Designing a minibinder against a bleomycin resistance protein

The target, a bleomycin resistance protein from Bacteroidota: MLTSVVPKLPFINKQETVNFYVNQLGFTLRSDYGDYLIMDKDGVELHFFSFPTIVPAKSDFMIYVRVDSDIESLFEKCRQGSSAVKIISRLESKPWGQKEFAIADPNGTCLTFGEAYS

The starting design, a 68-residue minibinder: QERMNAKELVKAESDVYEAYKNGEADEKLLALAKYYYQEASRLPEIADSFRILIPLLKKAIKEKKAAQ

Structure prediction before any mutation:
Amino acid sequence: MLTSVVPKLPFINKQETVNFYVNQLGFTLRSDYGDYLIMDKDGVELHFFSFPTIVPAKSDFMIYVRVDSDIESLFEKCRQGSSAVKIISRLESKPWGQKEFAIADPNGTCLTFGEAYS
Amino acid sequence: QERMNAKELVKAESDVYEAYKNGEADEKLLALAKYYYQEASRLPEIADSFRILIPLLKKAIKEKKAAQ
């Protein structure tokens, strides 16, 4: 029986990455091993590895995050956040049954959030 | 020529869908969606978004022509 999966994502600047996930997205920094970080929120666990040569504008790192309720409040928090939160796709109800938006973190990782609608 | 990356394709999908919802479907938008579909071929989840949108665009264009 599988129980969970933990995405491993790149970071360039530790402080910038921690500020984005903790202060803008409400994650908790659980562990800091210097070149490896562990953060979680609402049972979602993310790991970060140091990757200083990544080019953010060209990165294909991406995750899809399922949201169980109130995706509108999550989007509004991102929209009202600092200029560090880059909104790629505005919140829209899509023809494939998901209400979605997408943002980029400082390392170029694309985070898509989706809530099923009825 | 450089390939579009995932973020560029996610933004492109959003822009095509927004234009469709605003009643702006035309042959140029349809051609652009088909181009993005090809560009997304290595990212099947993103490509599926364009696969869904292309028929919607075609239908909207047909309906506009019928109303002229």
């Amino acid at each position: 029986m599988l129980t969970s999966v933990v995405p491993k994502l790149p970071f360039i600047n530790k402080q910038e990455t921690v500020n984005f996930y903790v202060n803008q997205l409400g994650f908790t920094l659980r562990s800091d091993y210097g070149d490896y970080l562990i953060m979680d929120k609402d049972g979602v666990e993310l790991h970060f590895f140091s990757f200083p040569t990544i080019v953010p504008a060209k990165s294909d790192f991406m995750i899809y995050v399922r949201v169980d309720s109130d995706i509108e409040s999550l989007f509004e928090k991102c929209r009202q956040g600092s200029s560090a939160v880059k909104i790629i796709s505005r919140l829209e109800s899509k023809p494939w049954g998901q209400k979605e938006f997408a943002i980029a973190d400082p390392n170029g990782t694309c985070l898509t959030f989706g809530e099923a609608y009825s | 020529q450089e390939r579009m990356n995932a973020k560029e394709l996610v933004k492109a999908e959003s822009d095509v869908y927004e234009a469709y919802k605003n009643g702006e479907a035309d042959e140029k938008l349809l051609a652009l969606a088909k181009y993005y579909y090809q560009e997304a071929s290595r990212l099947p989840e993103i490509a599926d978004s364009f696969r869904i949108l292309i028929p919607l665009l075609k239908k909207a264009i047909k309906e506009k022509k019928a109303a002229q």

The site on the target includes a helical turn and loop running from Pro56 to Asp60, strand residues such as Met62, Ile88, Glu92, Lys94, Glu100, Gly108 and Cys110, and a loop carrying Pro95 and Trp96. The binder faces it mainly with its first and third helices.

All structures and binding effects here are computed by a predictive model, not measured. Each step makes one or more substitutions in the running best, which at first is the starting design.

Q: Binder Glu2 forms a salt bridge with target Lys58, Asp15 has no steady target contact, and Leu56 rests on target Pro95. Is it correct to say that Glu2Lys/Asp15Glu/Leu56Phe is predicted to outperform the running best?

A: No, it is predicted to underperform and is set aside. Lys2 and Glu15 make no steady contact. Phe56 still meets Pro95, but binder Ile52 no longer does. The larger ring may disturb the packing around the proline, though no single substitution can be blamed.

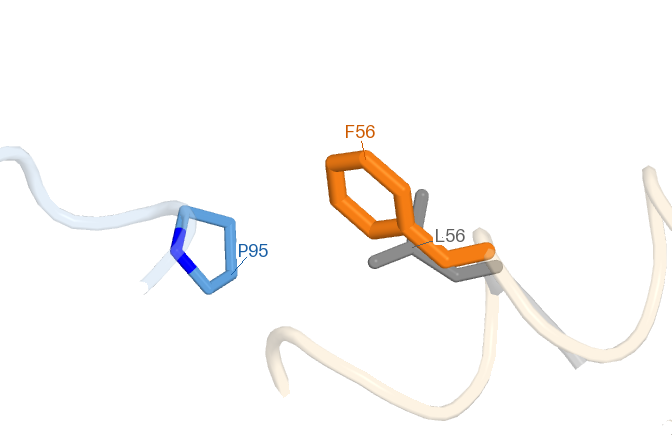
Leu56Phe near target Pro95, with the old side chain in gray, the new one in orange and target residues in blue. In every panel, a dashed line is a polar contact in that particular model; a bond that most other predictions lack is treated as absent in the text.

Q: Is Glu2Gln, which neutralizes the binder's salt-bridge partner for target Lys58, predicted to strengthen or weaken binding?

A: Neither; predicted binding stays about the same, and Glu2 remains. Gln2 only grazes Lys58. The bridge seems to contribute little, perhaps because it comes from a mobile chain end.

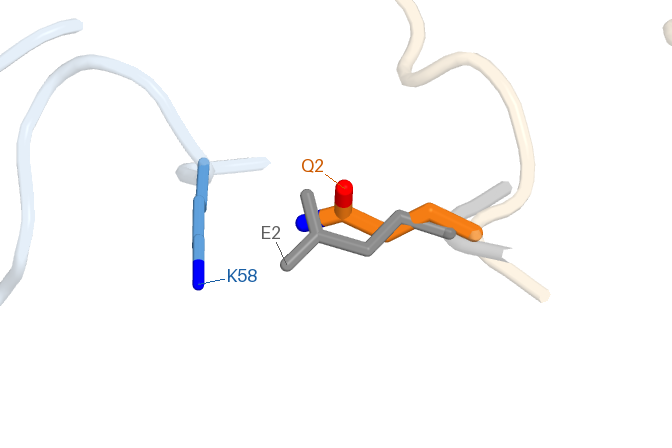
Glu2Gln near target Lys58.

Q: Binder Ile52, in the third helix, lies against target Pro95 and Trp96. Can Ile52Met out-bind the running best in the prediction?

A: No, it falls short, so Ile52 stays. Met52 keeps the contact with Trp96 but loses Pro95. Both side chains are hydrophobic, so shape probably matters: branched isoleucine seems to fit against both rings better than flexible methionine.

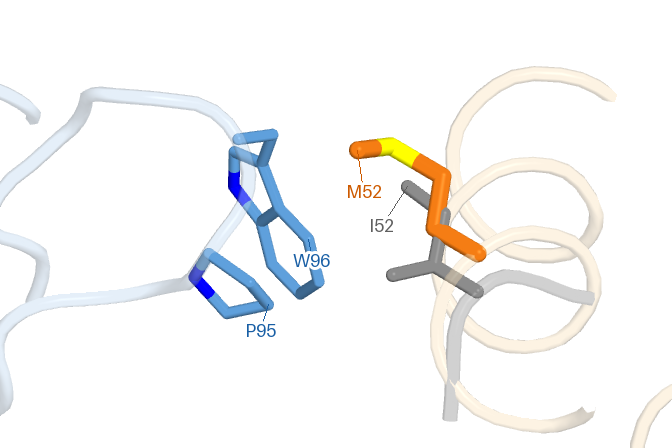
Ile52Met near target Pro95 and Trp96.

Q: Binder Ser49, also in the third helix, touches target Trp96. What is the expected binding outcome of Ser49Lys relative to the running best?

A: Likely improved, and this variant becomes the running best. Lys49 still lies against Trp96 and adds a salt bridge to target Glu100, while binder Glu13 is no longer close to that like charge. Lysine probably suits the spot because its hydrocarbon stem can cover the ring while its charged tip reaches the acid.

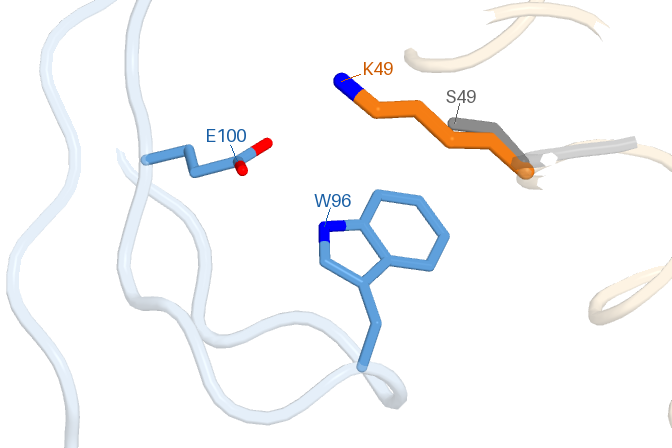
Ser49Lys near target Trp96 and Glu100.

Q: Binder Glu45, in the third helix, has no steady target contact. Is it correct to say that Glu45Asp is predicted to bind better than the running best?

A: No, predicted performance is on par, and Glu45 is retained. Asp45 makes no steady contact either. Shortening a side chain away from the target while keeping its charge appears to matter little.

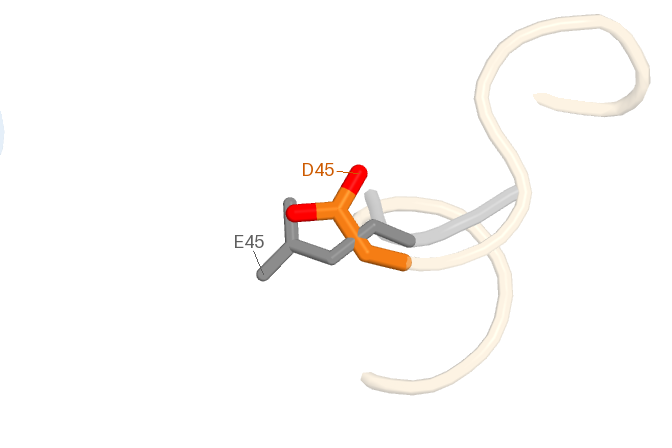
Glu45Asp, with no target residue close enough to be drawn.

Q: Binder Asn5 hydrogen bonds to the backbone of target Ala57. Binder Glu18 bridges to target Arg90 but sits near target Glu92, and the binder's own Lys58 has no steady contact. Is Asn5Val/Glu18Arg/Lys58Glu predicted to strengthen or weaken binding?

A: It is predicted to strengthen it, and all three substitutions are carried forward. Val5 gives up the hydrogen bond and rests against target Lys58. Arg18 reverses the charge pairing, bridging to Glu92 while lying against the like-charged Arg90. Binder Glu58 has no steady contact. Elsewhere, binder Lys7 gains contact with Ala57, and Ser14 loses its hydrogen bond to target Ser89. A closer fit around Ala57 may help, but the credit cannot be divided.

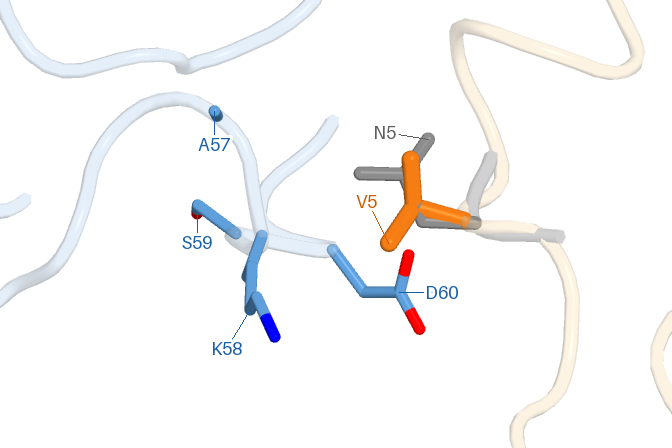
Asn5Val near target Ala57, Lys58, Ser59 and Asp60.

Q: Binder Leu43, in a loop, only brushes target Met62. Can Leu43Tyr beat the running best in predicted binding?

A: No, it ties, and Leu43 stays. Tyr43 lies against Met62 and target Asp60 and hydrogen bonds to the latter, while the bond from binder Ser14 to Ser89 returns. These contacts do not explain the tie, a reminder that added contacts need not improve a prediction.

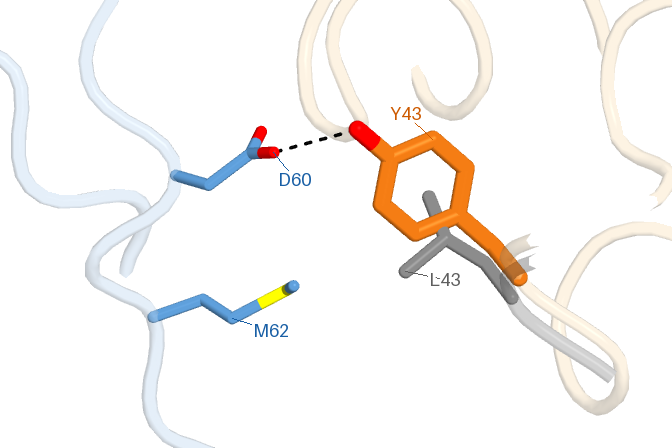
Leu43Tyr near target Asp60 and Met62.

Q: Binder Tyr17, in the first helix, hydrogen bonds to the backbone of target Ser93 and covers target Lys94 and Pro95. What binding outcome is expected for Tyr17Asn?

A: Likely impaired relative to the running best, which keeps Tyr17. Asn17 preserves the hydrogen bond but loses the packing. Among other shifts, binder Lys21 loses its salt bridge to target Glu92, and Glu13 again approaches target Glu100. The broad aromatic ring probably supplies something that the hydrogen bond alone cannot.

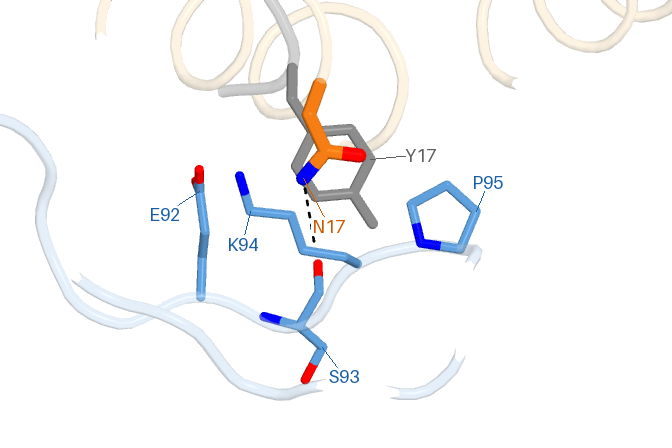
Tyr17Asn near target Glu92, Ser93, Lys94 and Pro95.

Q: Binder Val5 touches target Lys58, Arg42 forms a salt bridge with target Asp60, and Glu45 has no steady contact. Is it correct to expect Val5Ile/Arg42Tyr/Glu45Ser to outperform the running best?

A: No, it is predicted to do far worse and is dropped. Ile5 still touches Lys58, Tyr42 hardly reaches Asp60, and Ser45 has no steady contact. Binder Arg3 takes over the bridge to Asp60, and Lys7 loses contact with Ala57. These modest changes do not account for so large a fall, and the step isolates no cause.

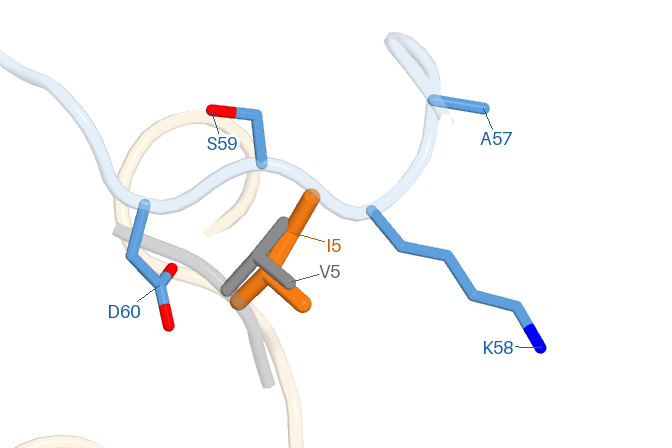
Val5Ile near target Ala57, Lys58, Ser59 and Asp60.

Q: Binder Lys7, in the first helix, hydrogen bonds to the backbones of target Pro56, Ser59 and Gly108 and nestles against Ala57, Ile88, Gly108 and Cys110. Binder Val5 touches target Lys58, and Val10 touches Ile88. Is Val5Gln/Lys7Met/Val10Leu predicted to strengthen or weaken binding?

A: It is predicted to weaken it greatly, so the running best stands. Gln5 still touches Lys58, and Leu10 shifts from Ile88 to Cys110. Met7 keeps only its packing with Ile88 and Gly108, while binder Arg3 gains a bridge to target Asp60. Methionine has no ammonium group to donate hydrogen bonds to backbone carbonyls. That is a plausible cause, although the other substitutions may contribute.

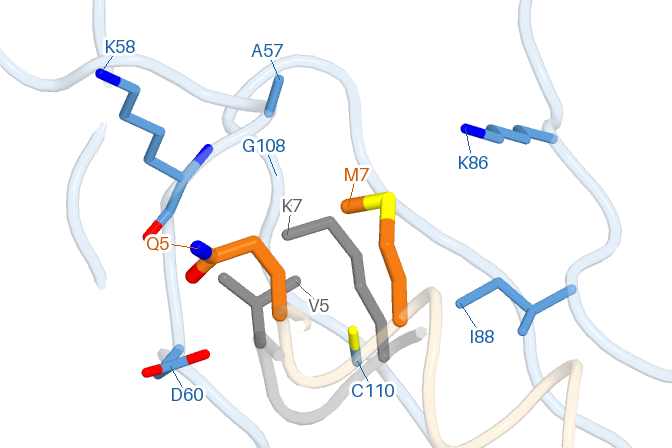
Lys7Met and Val5Gln near target residues including Ala57, Lys58, Ile88, Gly108 and Cys110.

Q: Binder Ala6, in the first helix, hydrogen bonds through its backbone to target Asp60 and touches target Met62. Can Ala6Arg out-bind the running best in the model?

A: No, it falls far short, and Ala6 stays. Arg6 keeps those contacts and adds packing and a salt bridge with Asp60. However, binder Arg42 loses its own bridge to Asp60, Lys49 loses target Glu100, and Lys7 loses target Ala57. Disruption reaching that far suggests that the long side chain changes how the whole binder sits.

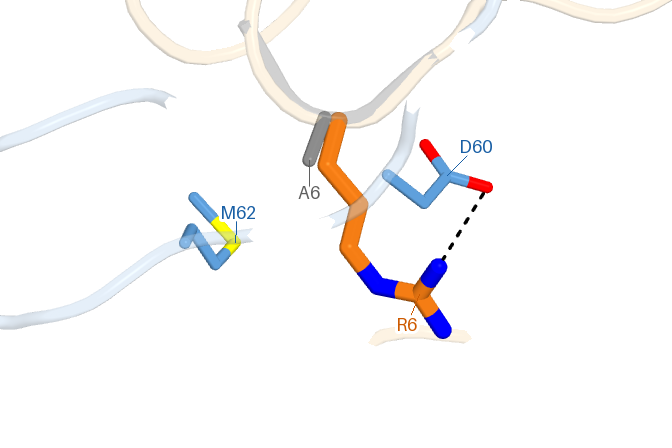
Ala6Arg near target Asp60 and Met62.

Q: Binder Arg42, in a loop, bridges to target Asp60. What is the expected binding outcome of Arg42Tyr on its own?

A: Likely comparable to the running best, so Arg42 remains. Tyr42 scarcely contacts Asp60, but binder Arg3 forms a bridge in its place, which may compensate. Binder Ser14 and Leu43 also gain contacts, while Lys7 loses target Ala57. This substitution alone therefore does not explain the large predicted loss with Val5Ile/Arg42Tyr/Glu45Ser.

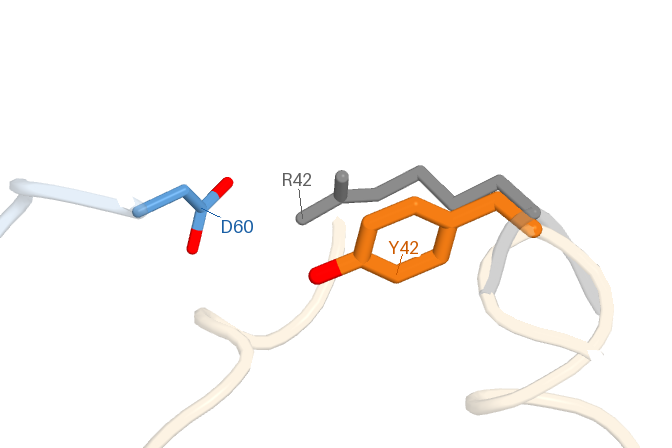
Arg42Tyr near target Asp60.

Q: Binder Glu2 now only grazes target Lys58. Is it correct to say that Glu2Lys alone is predicted to outperform the running best?

A: No, predicted performance is on par, and Glu2 is kept. Lys2 makes no steady contact. Acidic, neutral and basic residues all seem tolerated here. This points to the other substitutions in Glu2Lys/Asp15Glu/Leu56Phe as the source of that loss, though the surrounding design has since changed.

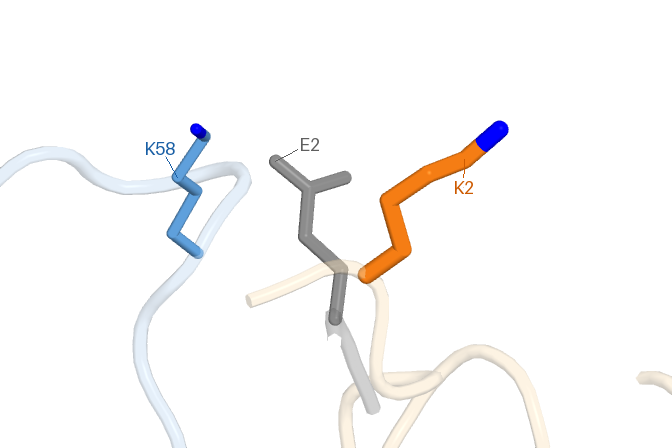
Glu2Lys near target Lys58.

Q: Binder Lys49 lies against target Trp96 and bridges to target Glu100. Is Lys49Ala predicted to strengthen or weaken binding?

A: It is predicted to weaken it, and Lys49 stays. Ala49 still touches Trp96 but cannot form the bridge. Serine and alanine both touch the ring and both trail lysine, which suggests that the advantage lies in reaching Glu100 with a positive charge.

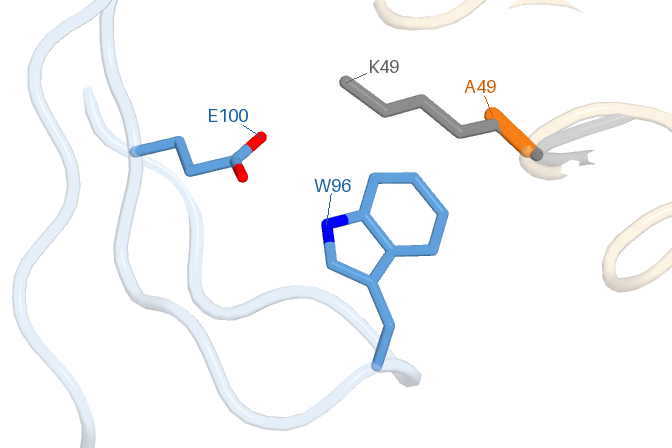
Lys49Ala near target Trp96 and Glu100.

Q: Binder Leu53, in the third helix, makes only glancing contact with target Pro95. Can Leu53Trp surpass the running best in predicted binding?

A: Yes, it can, and it becomes the running best. Trp53 settles against Pro95, while binder Tyr17 loses that contact. Binder Lys11 now touches target Ile88, and Glu13 packs with target Lys94. On the other hand, Glu13 comes near the like-charged target Glu92, and Lys21 loses its bridge to it. Aromatic faces pair well with proline rings, and tryptophan probably fills space that leucine left open.

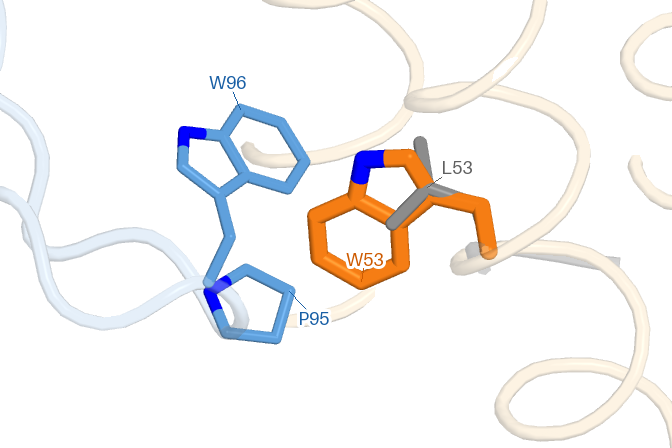
Leu53Trp near target Pro95 and Trp96.

Q: Binder Tyr37, in the second helix, has no steady target contact. What binding outcome is expected for Tyr37Lys?

A: Likely comparable to the running best, and it is not adopted. Lys37 makes no steady contact either, so the position seems to lie outside the interface.

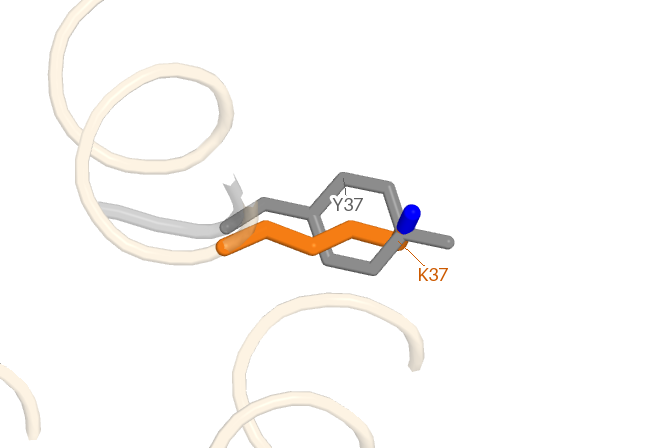
Tyr37Lys, with no target residue close enough to be drawn.

The best design overall carries Asn5Val/Glu18Arg/Ser49Lys/Leu53Trp/Lys58Glu. It is predicted to bind far better than the starting design, and its interface is modelled with confidence.

Its sequence: QERMVAKELVKAESDVYRAYKNGEADEKLLALAKYYYQEASRLPEIADKFRIWIPLLEKAIKEKKAAQ

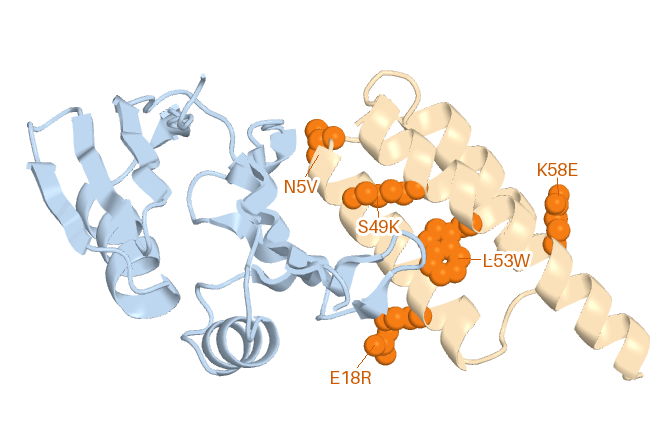
The whole final complex, with the target in pale blue, the binder in pale orange and the side chains that differ from the start as orange spheres.

The predictions favor a binder that covers the target's Pro95 and Trp96 loop with well-fitted hydrophobic side chains: branched Ile52, aromatic Trp53 and Leu56. Beside them, the ring of binder Tyr17 lies along target Glu92 and Lys94, Glu13 pairs with Lys94, and a long, positive side chain at binder position 49 spans target Trp96 and Glu100.

At the other end of the site, they favor a small residue at binder position 6, next to target Asp60 and Met62. They also support keeping binder Lys7 among the backbone carbonyls of target Pro56, Ser59 and Gly108, with Val10 on Ile88, although these two were never changed separately. Binder Val5, Arg18 and Glu58 are supported only as a group, and the bridge from Arg18 to Glu92 is absent from the final model.

The changes to avoid, by these predictions, are arginine at binder position 6, methionine at 52, and short side chains in place of Tyr17 or Lys49. Single substitutions at binder positions 2, 37, 42, 43 and 45 make little predicted difference, though combined changes can still be costly. A new salt bridge or hydrogen bond seems most useful when it leaves the rest of the interface in place.